Student: The target is a DUF4332 domain-containing protein from Cyanophyceae: MSPKPKAPVNPVQSCDWPIEQLPGLSQQEISQLQNCGISTTKALIAQSQTLQAKVKLANKLQIHLQYVNKWVALADLARIPSVGTQYCGLLLHAGVGSVALLATIPTHRLHKQILRLQVATMQRRDLCPAVEQVQQWIQQAQAIA

The starting minibinder is: SVRGMSLNALLAHFIERAQREPPETFLRIMEEMKAKGTPKQREFIEQFIRRYREDPEFRRFLQ

The predicted pose of the binder on its target:
């Protein structure tokens, strides 16, 4: 009789995206990252794990460090399957800059932050993700983190 | 590609580009993206452009 398999693997797998799918990058910036060997969000994270690495990248691209910080935050958030490239920017502009922070926020508090952003920008409450979707983001952030 | 972006992704893209680009350049970028978008995306982009042009408080909020 064969032994049963061990406990299941982590059900939430980190996603990797082409860098051009992140919101906010210009075509020139996408090309510059690709020329540095950064063509995916996984590669961006891997090359930006320290302040020194991010400063080096910012200098090489001749851009302000704050933009590298934003790109790394977007790439980190996009790892979450239910967030992806579709919602990583929404989370960033709602004040959530990492998976680690996302994992700690109460669902209804984050939903309110997002609703405030949607009202402030487009006055479109109908574009605000449902509370259940926000809960899924947080649960997946906790499972990855 | 524009057509593959959700409306929330477009919003985030516009906020980022509006913060970085001079107004004339930003508006040209938005018009280019609108031309490539689906009908639903074009309507959304038109709403953003209108607010951006007509509402100084909105422009200040984006900064």
């Amino acid at each position: 009789m064969s032994p049963k398999p061990k406990a299941p693997v982590n059900p939430v797998q980190s996603c990797d995206w082409p860098i051009e799918q992140l919101p906010g990058l210009s075509q020139q910036e996408i090309s510059q990252l690709q020329n540095c060997g950064i063509s995916t969000t996984k590669a961006l994270i891997a090359q930006s794990q320290t302040l020194q690495a991010k400063v080096k990248l910012a200098n090489k691209l001749q851009i302000h460090l704050q933009y590298v910080n934003k790109w790394v935050a977007l790439a980190d958030l996009a790892r979450i399957p239910s967030v992806g490239t579709q919602y990583c920017g929404l989370l960033l502009h709602a004040g959530v800059g990492s998976v680690a922070l996302l994992a700690t926020i109460p669902t209804h508090r984050l939903h309110k932050q997002i609703l405030r952003l949607q009202v402030a920008t487009m006055q479109r409450r109908d574009l605000c993700p449902a509370v259940e979707q926000v809960q899924q983001w947080i649960q997946q952030a906790q499972a990855i983190a | 590609s524009v057509r593959g972006m959700s409306l929330n992704a477009l919003l985030a893209h516009f906020i980022e580009r509006a913060q970085r680009e001079p107004p004339e350049t930003f508006l040209r970028i938005m018009e280019e993206m609108k031309a490539k978008g689906t009908p639903k995306q074009r309507e959304f982009i038109e709403q953003f452009i209108r607010r951006y042009r007509e509402d100084p408080e909105f422009r200040r909020f984006l900064q």

Tutor: All structures and binding outcomes here are computed predictions rather than measurements.

Student: The first trial makes H13E and R20H in binder helix 1. H13 touches target P23 and G24, while R20 salt-bridges target E29 and rests against Y67. Do these mutations damage binding?

Tutor: They do; predicted binding suffers. E13 keeps a hydrogen bond to G24's backbone but stops packing there. H20 still meets Y67 but only hydrogen-bonds to E29. The lost charge pairing may matter, though either mutation could be responsible.

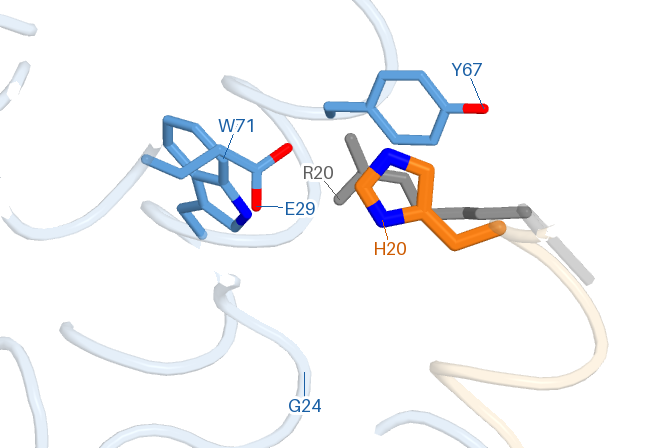
R20H near target E29 and Y67, with the old side chain gray, the new orange and target residues blue. Throughout, dashed lines are the polar contacts of just the one model drawn; the text goes by what most predictions agree on, which may be fewer bonds.

Student: What's the verdict on R17Y with R20V? In helix 1, R17 lies against target G24 and S26, and R20 pairs with E29.

Tutor: Unfavourable, with far weaker predicted binding. No reliable pose emerges, so the new contacts are unknown. Removing both arginines plausibly loosens this end of the helix from the target.

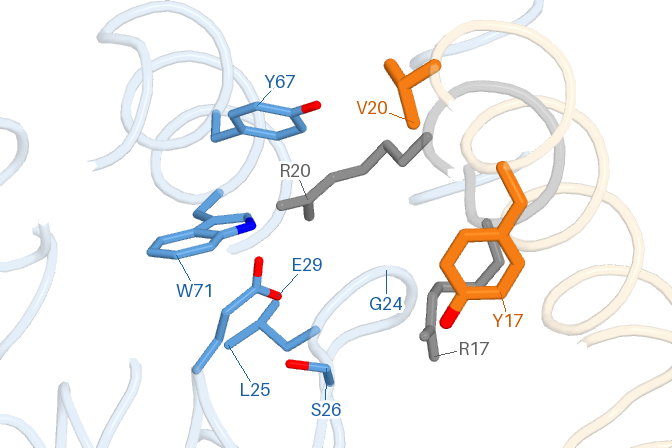
R17Y and R20V near target G24, S26, E29 and Y67.

Student: Determine whether binding rises after R17T and R51G. R17 meets target G24 and S26; R51, in helix 3, hydrogen-bonds to the target backbone at A120 and T121.

Tutor: No, it is predicted to fall sharply. Neither replacement keeps a lasting target contact, probably because threonine and glycine lack arginine's reach.

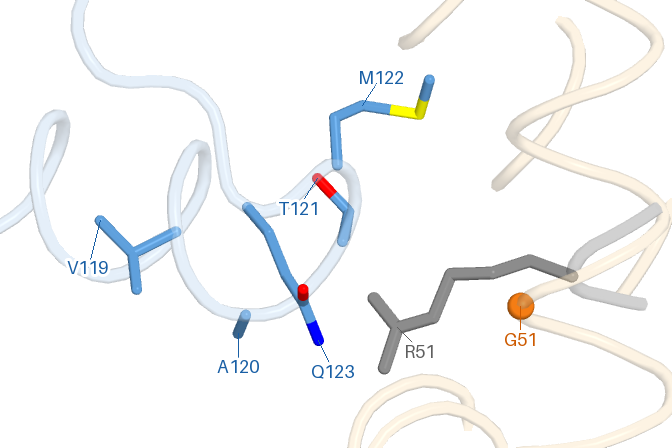
R51G near target A120 and T121.

Student: Do Q19D and R20N strengthen binding? In helix 1, Q19 hydrogen-bonds to target K70, beside R20's bridge to E29.

Tutor: No, modelled binding gets much weaker, and the binder's placement is uncertain. The shorter side chains may fail to reach those partners.

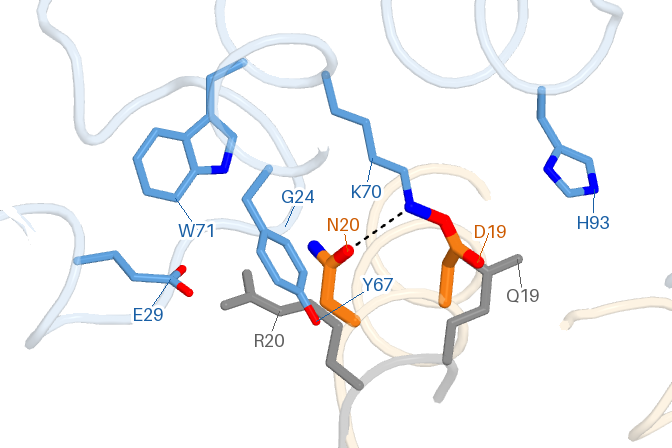
Q19D and R20N near target E29, Y67 and K70.

Student: Describe the change in affinity from P22S, in a binder loop, and K40R, in helix 3. Neither original residue consistently touches the target.

Tutor: Predicted affinity rises, and this becomes the baseline. S22 makes no regular contact, R40 sits near the similarly charged target R124, and binder E43 gains a salt bridge to R124. That bridge may help, but neither mutation can be credited alone.

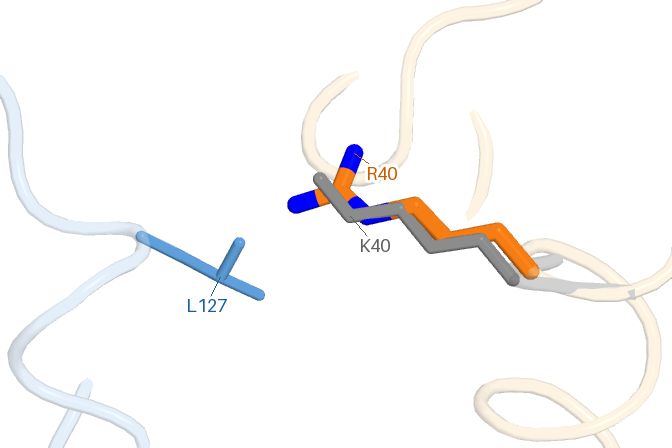
K40R near target L127.

Student: Assess whether E16R with R20H damages binding. E16, in helix 1, touches target G24, salt-bridges K70 and hydrogen-bonds to H93; R20 pairs with target E29.

Tutor: It does; predicted binding suffers badly, leaving no trustworthy pose. R16 would put positive charge beside K70, and both salt bridges are probably lost.

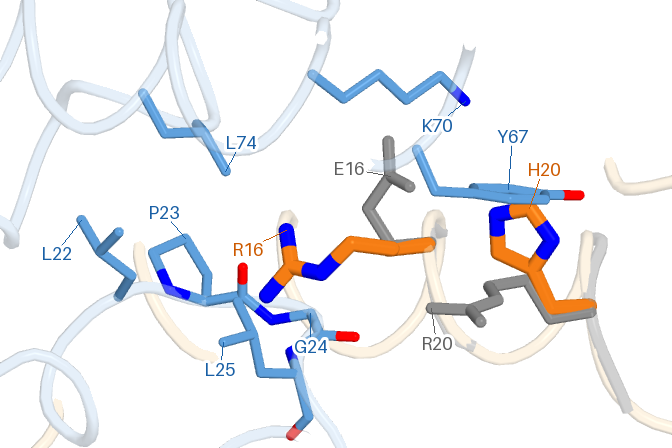
E16R and R20H overlaid on the earlier design's pose, near target G24, Y67 and K70.

Student: What's the verdict on Q47M? This helix 3 glutamine contacts target M122 and R124, hydrogen-bonding to R124 and M122's backbone.

Tutor: Unfavourable, with weaker predicted binding. M47 holds no persistent contact, and binder E43 loses its bridge to R124. Methionine's similar size apparently cannot make up for the missing amide.

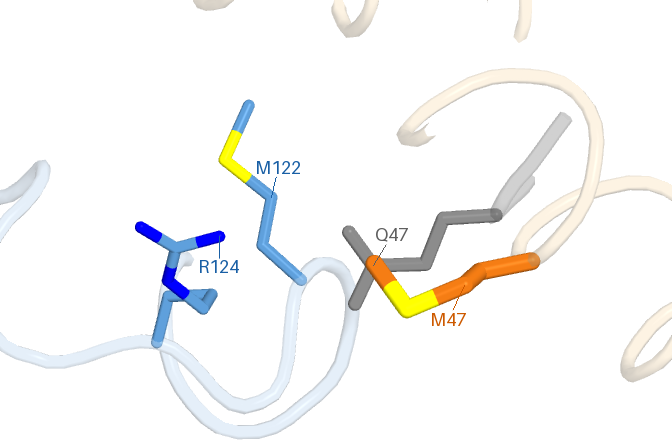
Q47M near target M122 and R124.

Student: Determine whether binding rises after R51H and F58D. R51 bonds to the target backbone at A120 and T121, and F58, in helix 4, leans on T121.

Tutor: No, it falls steeply in the prediction, with no dependable pose. Histidine may be too short for those bonds, while aspartate puts a charge in place of a hydrophobic ring.

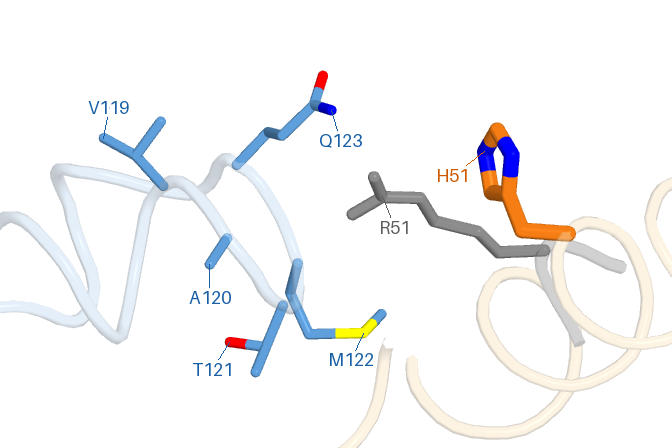
R51H overlaid on the earlier design's pose, near target A120 and T121.

Student: Does H13L strengthen binding? H13 sits against the target loop at P23 and G24, hydrogen-bonding to G24's backbone.

Tutor: No, predicted binding gets weaker. L13 only grazes those residues, and binder A12 and E16 lose some packing. Leucine's side chain cannot hydrogen-bond, which likely suits this exposed backbone poorly.

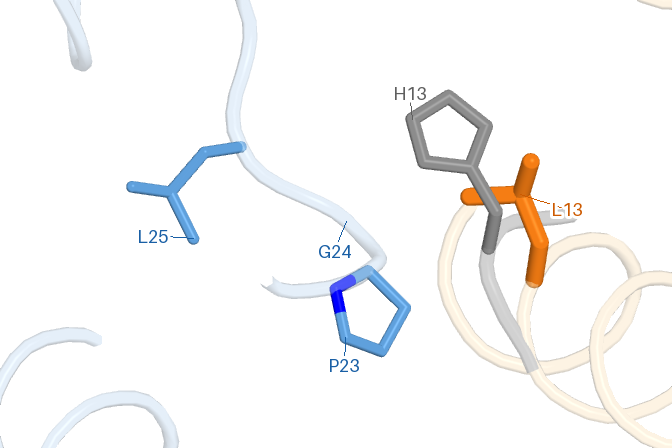
H13L near target P23 and G24.

Student: Describe the change in affinity from S6V and Q47Y. S6, in a binder loop, hydrogen-bonds to target Q86's backbone; Q47 bonds to target M122 and R124.

Tutor: Predicted affinity falls a long way, and the pose is unresolved. Valine lacks serine's hydroxyl and tyrosine may crowd glutamine's site, but their effects cannot be separated.

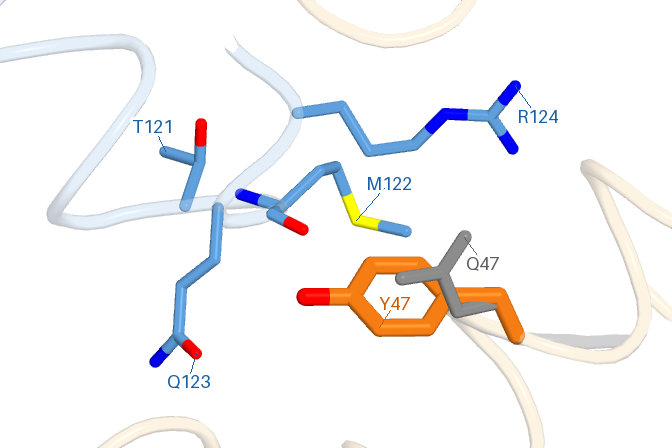
Q47Y overlaid on the earlier design's pose, near target M122 and R124.

Student: Assess whether F61W damages binding. F61, in helix 4, covers target L117, A120 and T121.

Tutor: It does; computed binding suffers. W61 keeps L117 and T121 but loses A120, and binder E43's salt bridge disappears. The larger ring may fit this target helix less well.

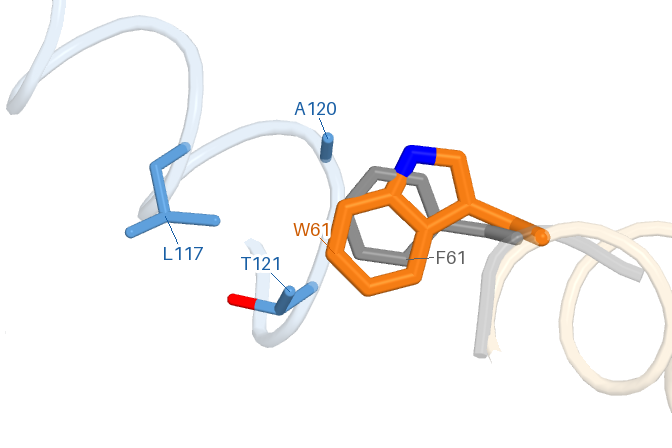
F61W near target L117, A120 and T121.

Student: What's the verdict on R17Q alone, replacing the arginine against target G24 and S26?

Tutor: Unfavourable, with far weaker predicted binding. Q17 just brushes G24. Binder A12, H13 and E16 lose some packing, although L11 and R20 gain contacts. Arginine seems to help seat helix 1 on the target loop, even without a salt bridge.

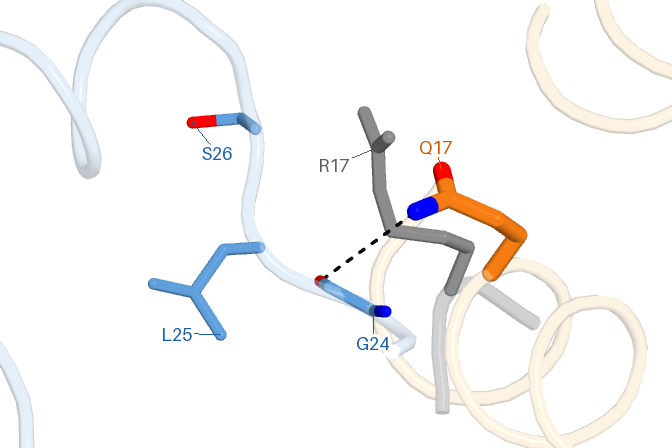
R17Q near target G24 and S26.

Student: Determine whether binding rises after A12S. This helix 1 alanine nestles against target P23 and G89.

Tutor: Yes, predicted binding rises, and A12S joins the baseline. S12 keeps both contacts and adds a hydrogen bond to target L90's backbone. Serine appears small enough to fit while offering a useful hydroxyl.

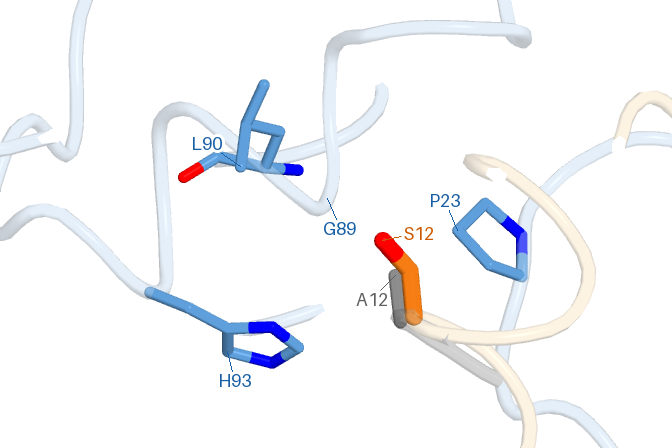
A12S near target P23, G89 and L90.

Student: Does F44L strengthen binding? F44, in helix 3, presses against target M122, R124 and L127.

Tutor: No, predicted binding stays about the same, and the baseline keeps F44. L44 only skims those residues, so the contacts don't explain why it is tolerated.

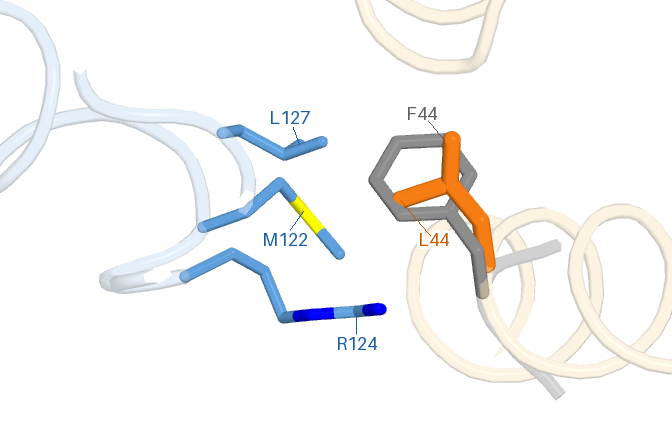
F44L near target M122, R124 and L127.

Student: Describe the change in affinity from L7F and E16K in helix 1. L7 touches target L127, and E16 engages target G24, K70 and H93.

Tutor: Predicted affinity falls sharply, with no credible pose. As with E16R, repulsion from K70 is a likely contributor, although neither charge reversal is tested alone.

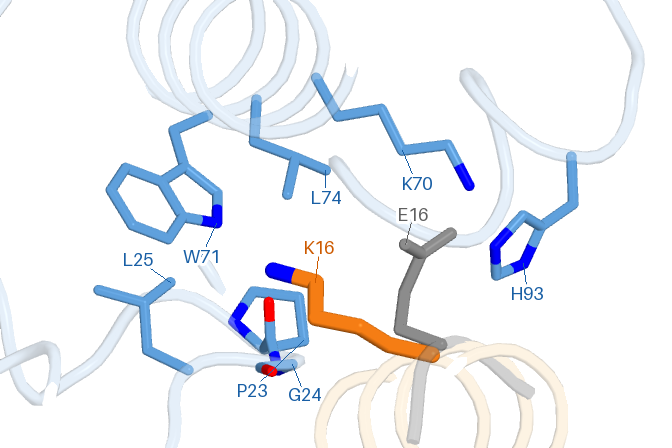
E16K overlaid on the earlier design's pose, near target G24, K70 and H93.

Student: Assess whether R40Y with R51I damages binding. In the current baseline, R40 salt-bridges target D126, and R51 hydrogen-bonds to target T121's backbone.

Tutor: It does; modelled binding suffers greatly. Y40 finds no stable partner, and I51 rests on target M122 instead. That hydrophobic contact seemingly cannot replace the lost polar ones.

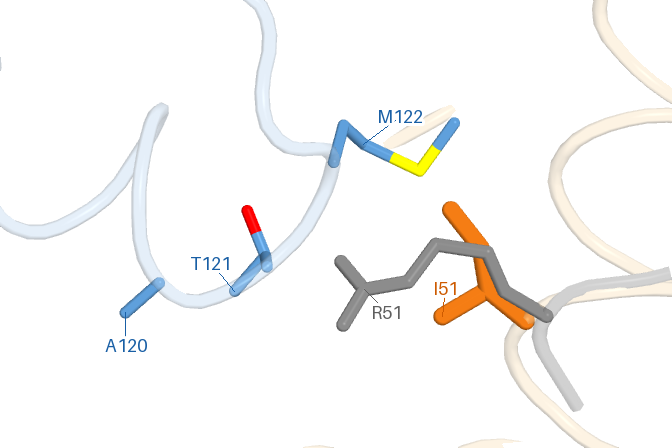
R51I near target A120, T121 and M122.

Student: What's the verdict on E43W? In this baseline, E43 in helix 3 has only a glancing contact with target R124.

Tutor: Unfavourable, with weaker predicted binding. W43 lies against R124 and binder R51 reaches target Q123, but binder F44 loses R124 and Q47 loses target M122. The bulky ring may gain its contact at its neighbours' expense.

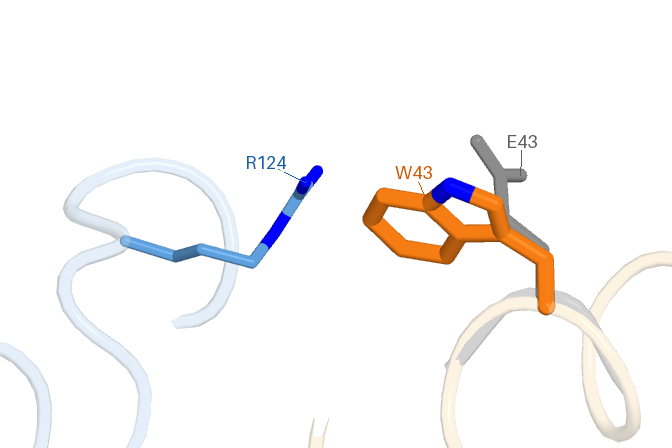
E43W near target R124.

Student: Determine whether binding rises after F61L, replacing the ring over target L117, A120 and T121.

Tutor: No, it is predicted to fall. L61 keeps A120 and T121 but misses L117, and binder L11, F44 and Q47 lose some packing. Since tryptophan also fares worse, phenylalanine seems the best fit of those tried.

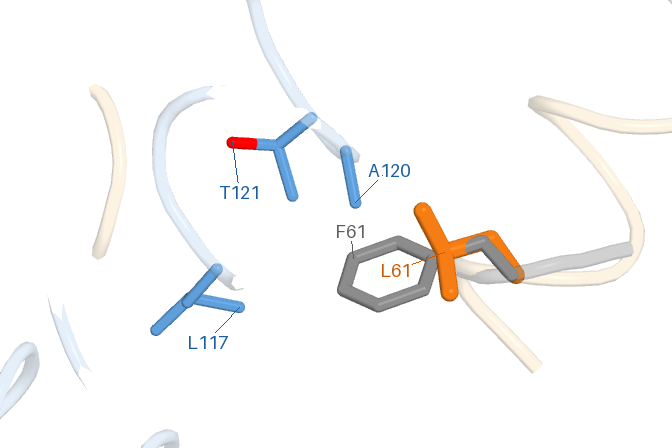
F61L near target L117, A120 and T121.

Student: Which design is best overall?

Tutor: The baseline carrying A12S, P22S and K40R has a confidently modelled interface and is predicted to bind far better than the start: SVRGMSLNALLSHFIERAQRESPETFLRIMEEMKAKGTPRQREFIEQFIRRYREDPEFRRFLQ

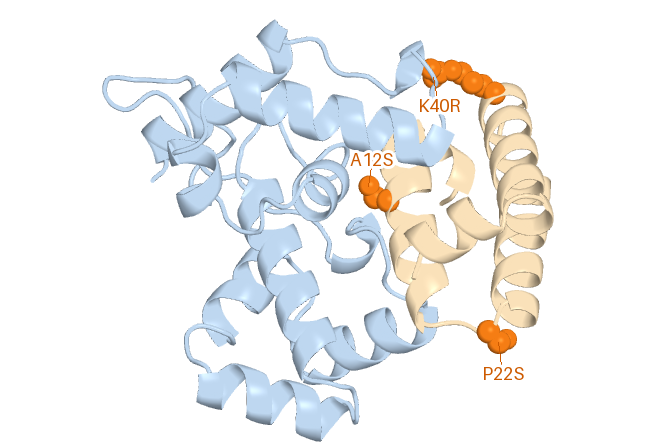
The final complex, with the target pale blue, the binder pale orange and the A12S, P22S and K40R side chains as orange spheres.

Student: What does this target want from a binder?

Tutor: Along binder helix 1, the predictions favour a small hydrogen-bonding serine at 12, H13 and a long R17 against the target loop around G24, and complementary polar groups: E16 and Q19 for target K70, and R20 for target E29. Binder N8 adds a hydrogen bond to target L127's backbone.

Across target L117 to L127, they favour hydrophobic packing from binder L7, L11, F44, F48, F58 and F61, with leucine tolerated at 44 but phenylalanine preferred at 61. Alongside, they favour hydrogen bonds from binder Q47 and R51, and R40 near target D126, though R40's benefit is seen only together with P22S.

They argue against shortening the interface arginines, putting hydrophobic residues at 13 or 47, adding bulk at 43 or 61, and placing positive charge at 16, with the caution that several of these lessons rest on paired mutations.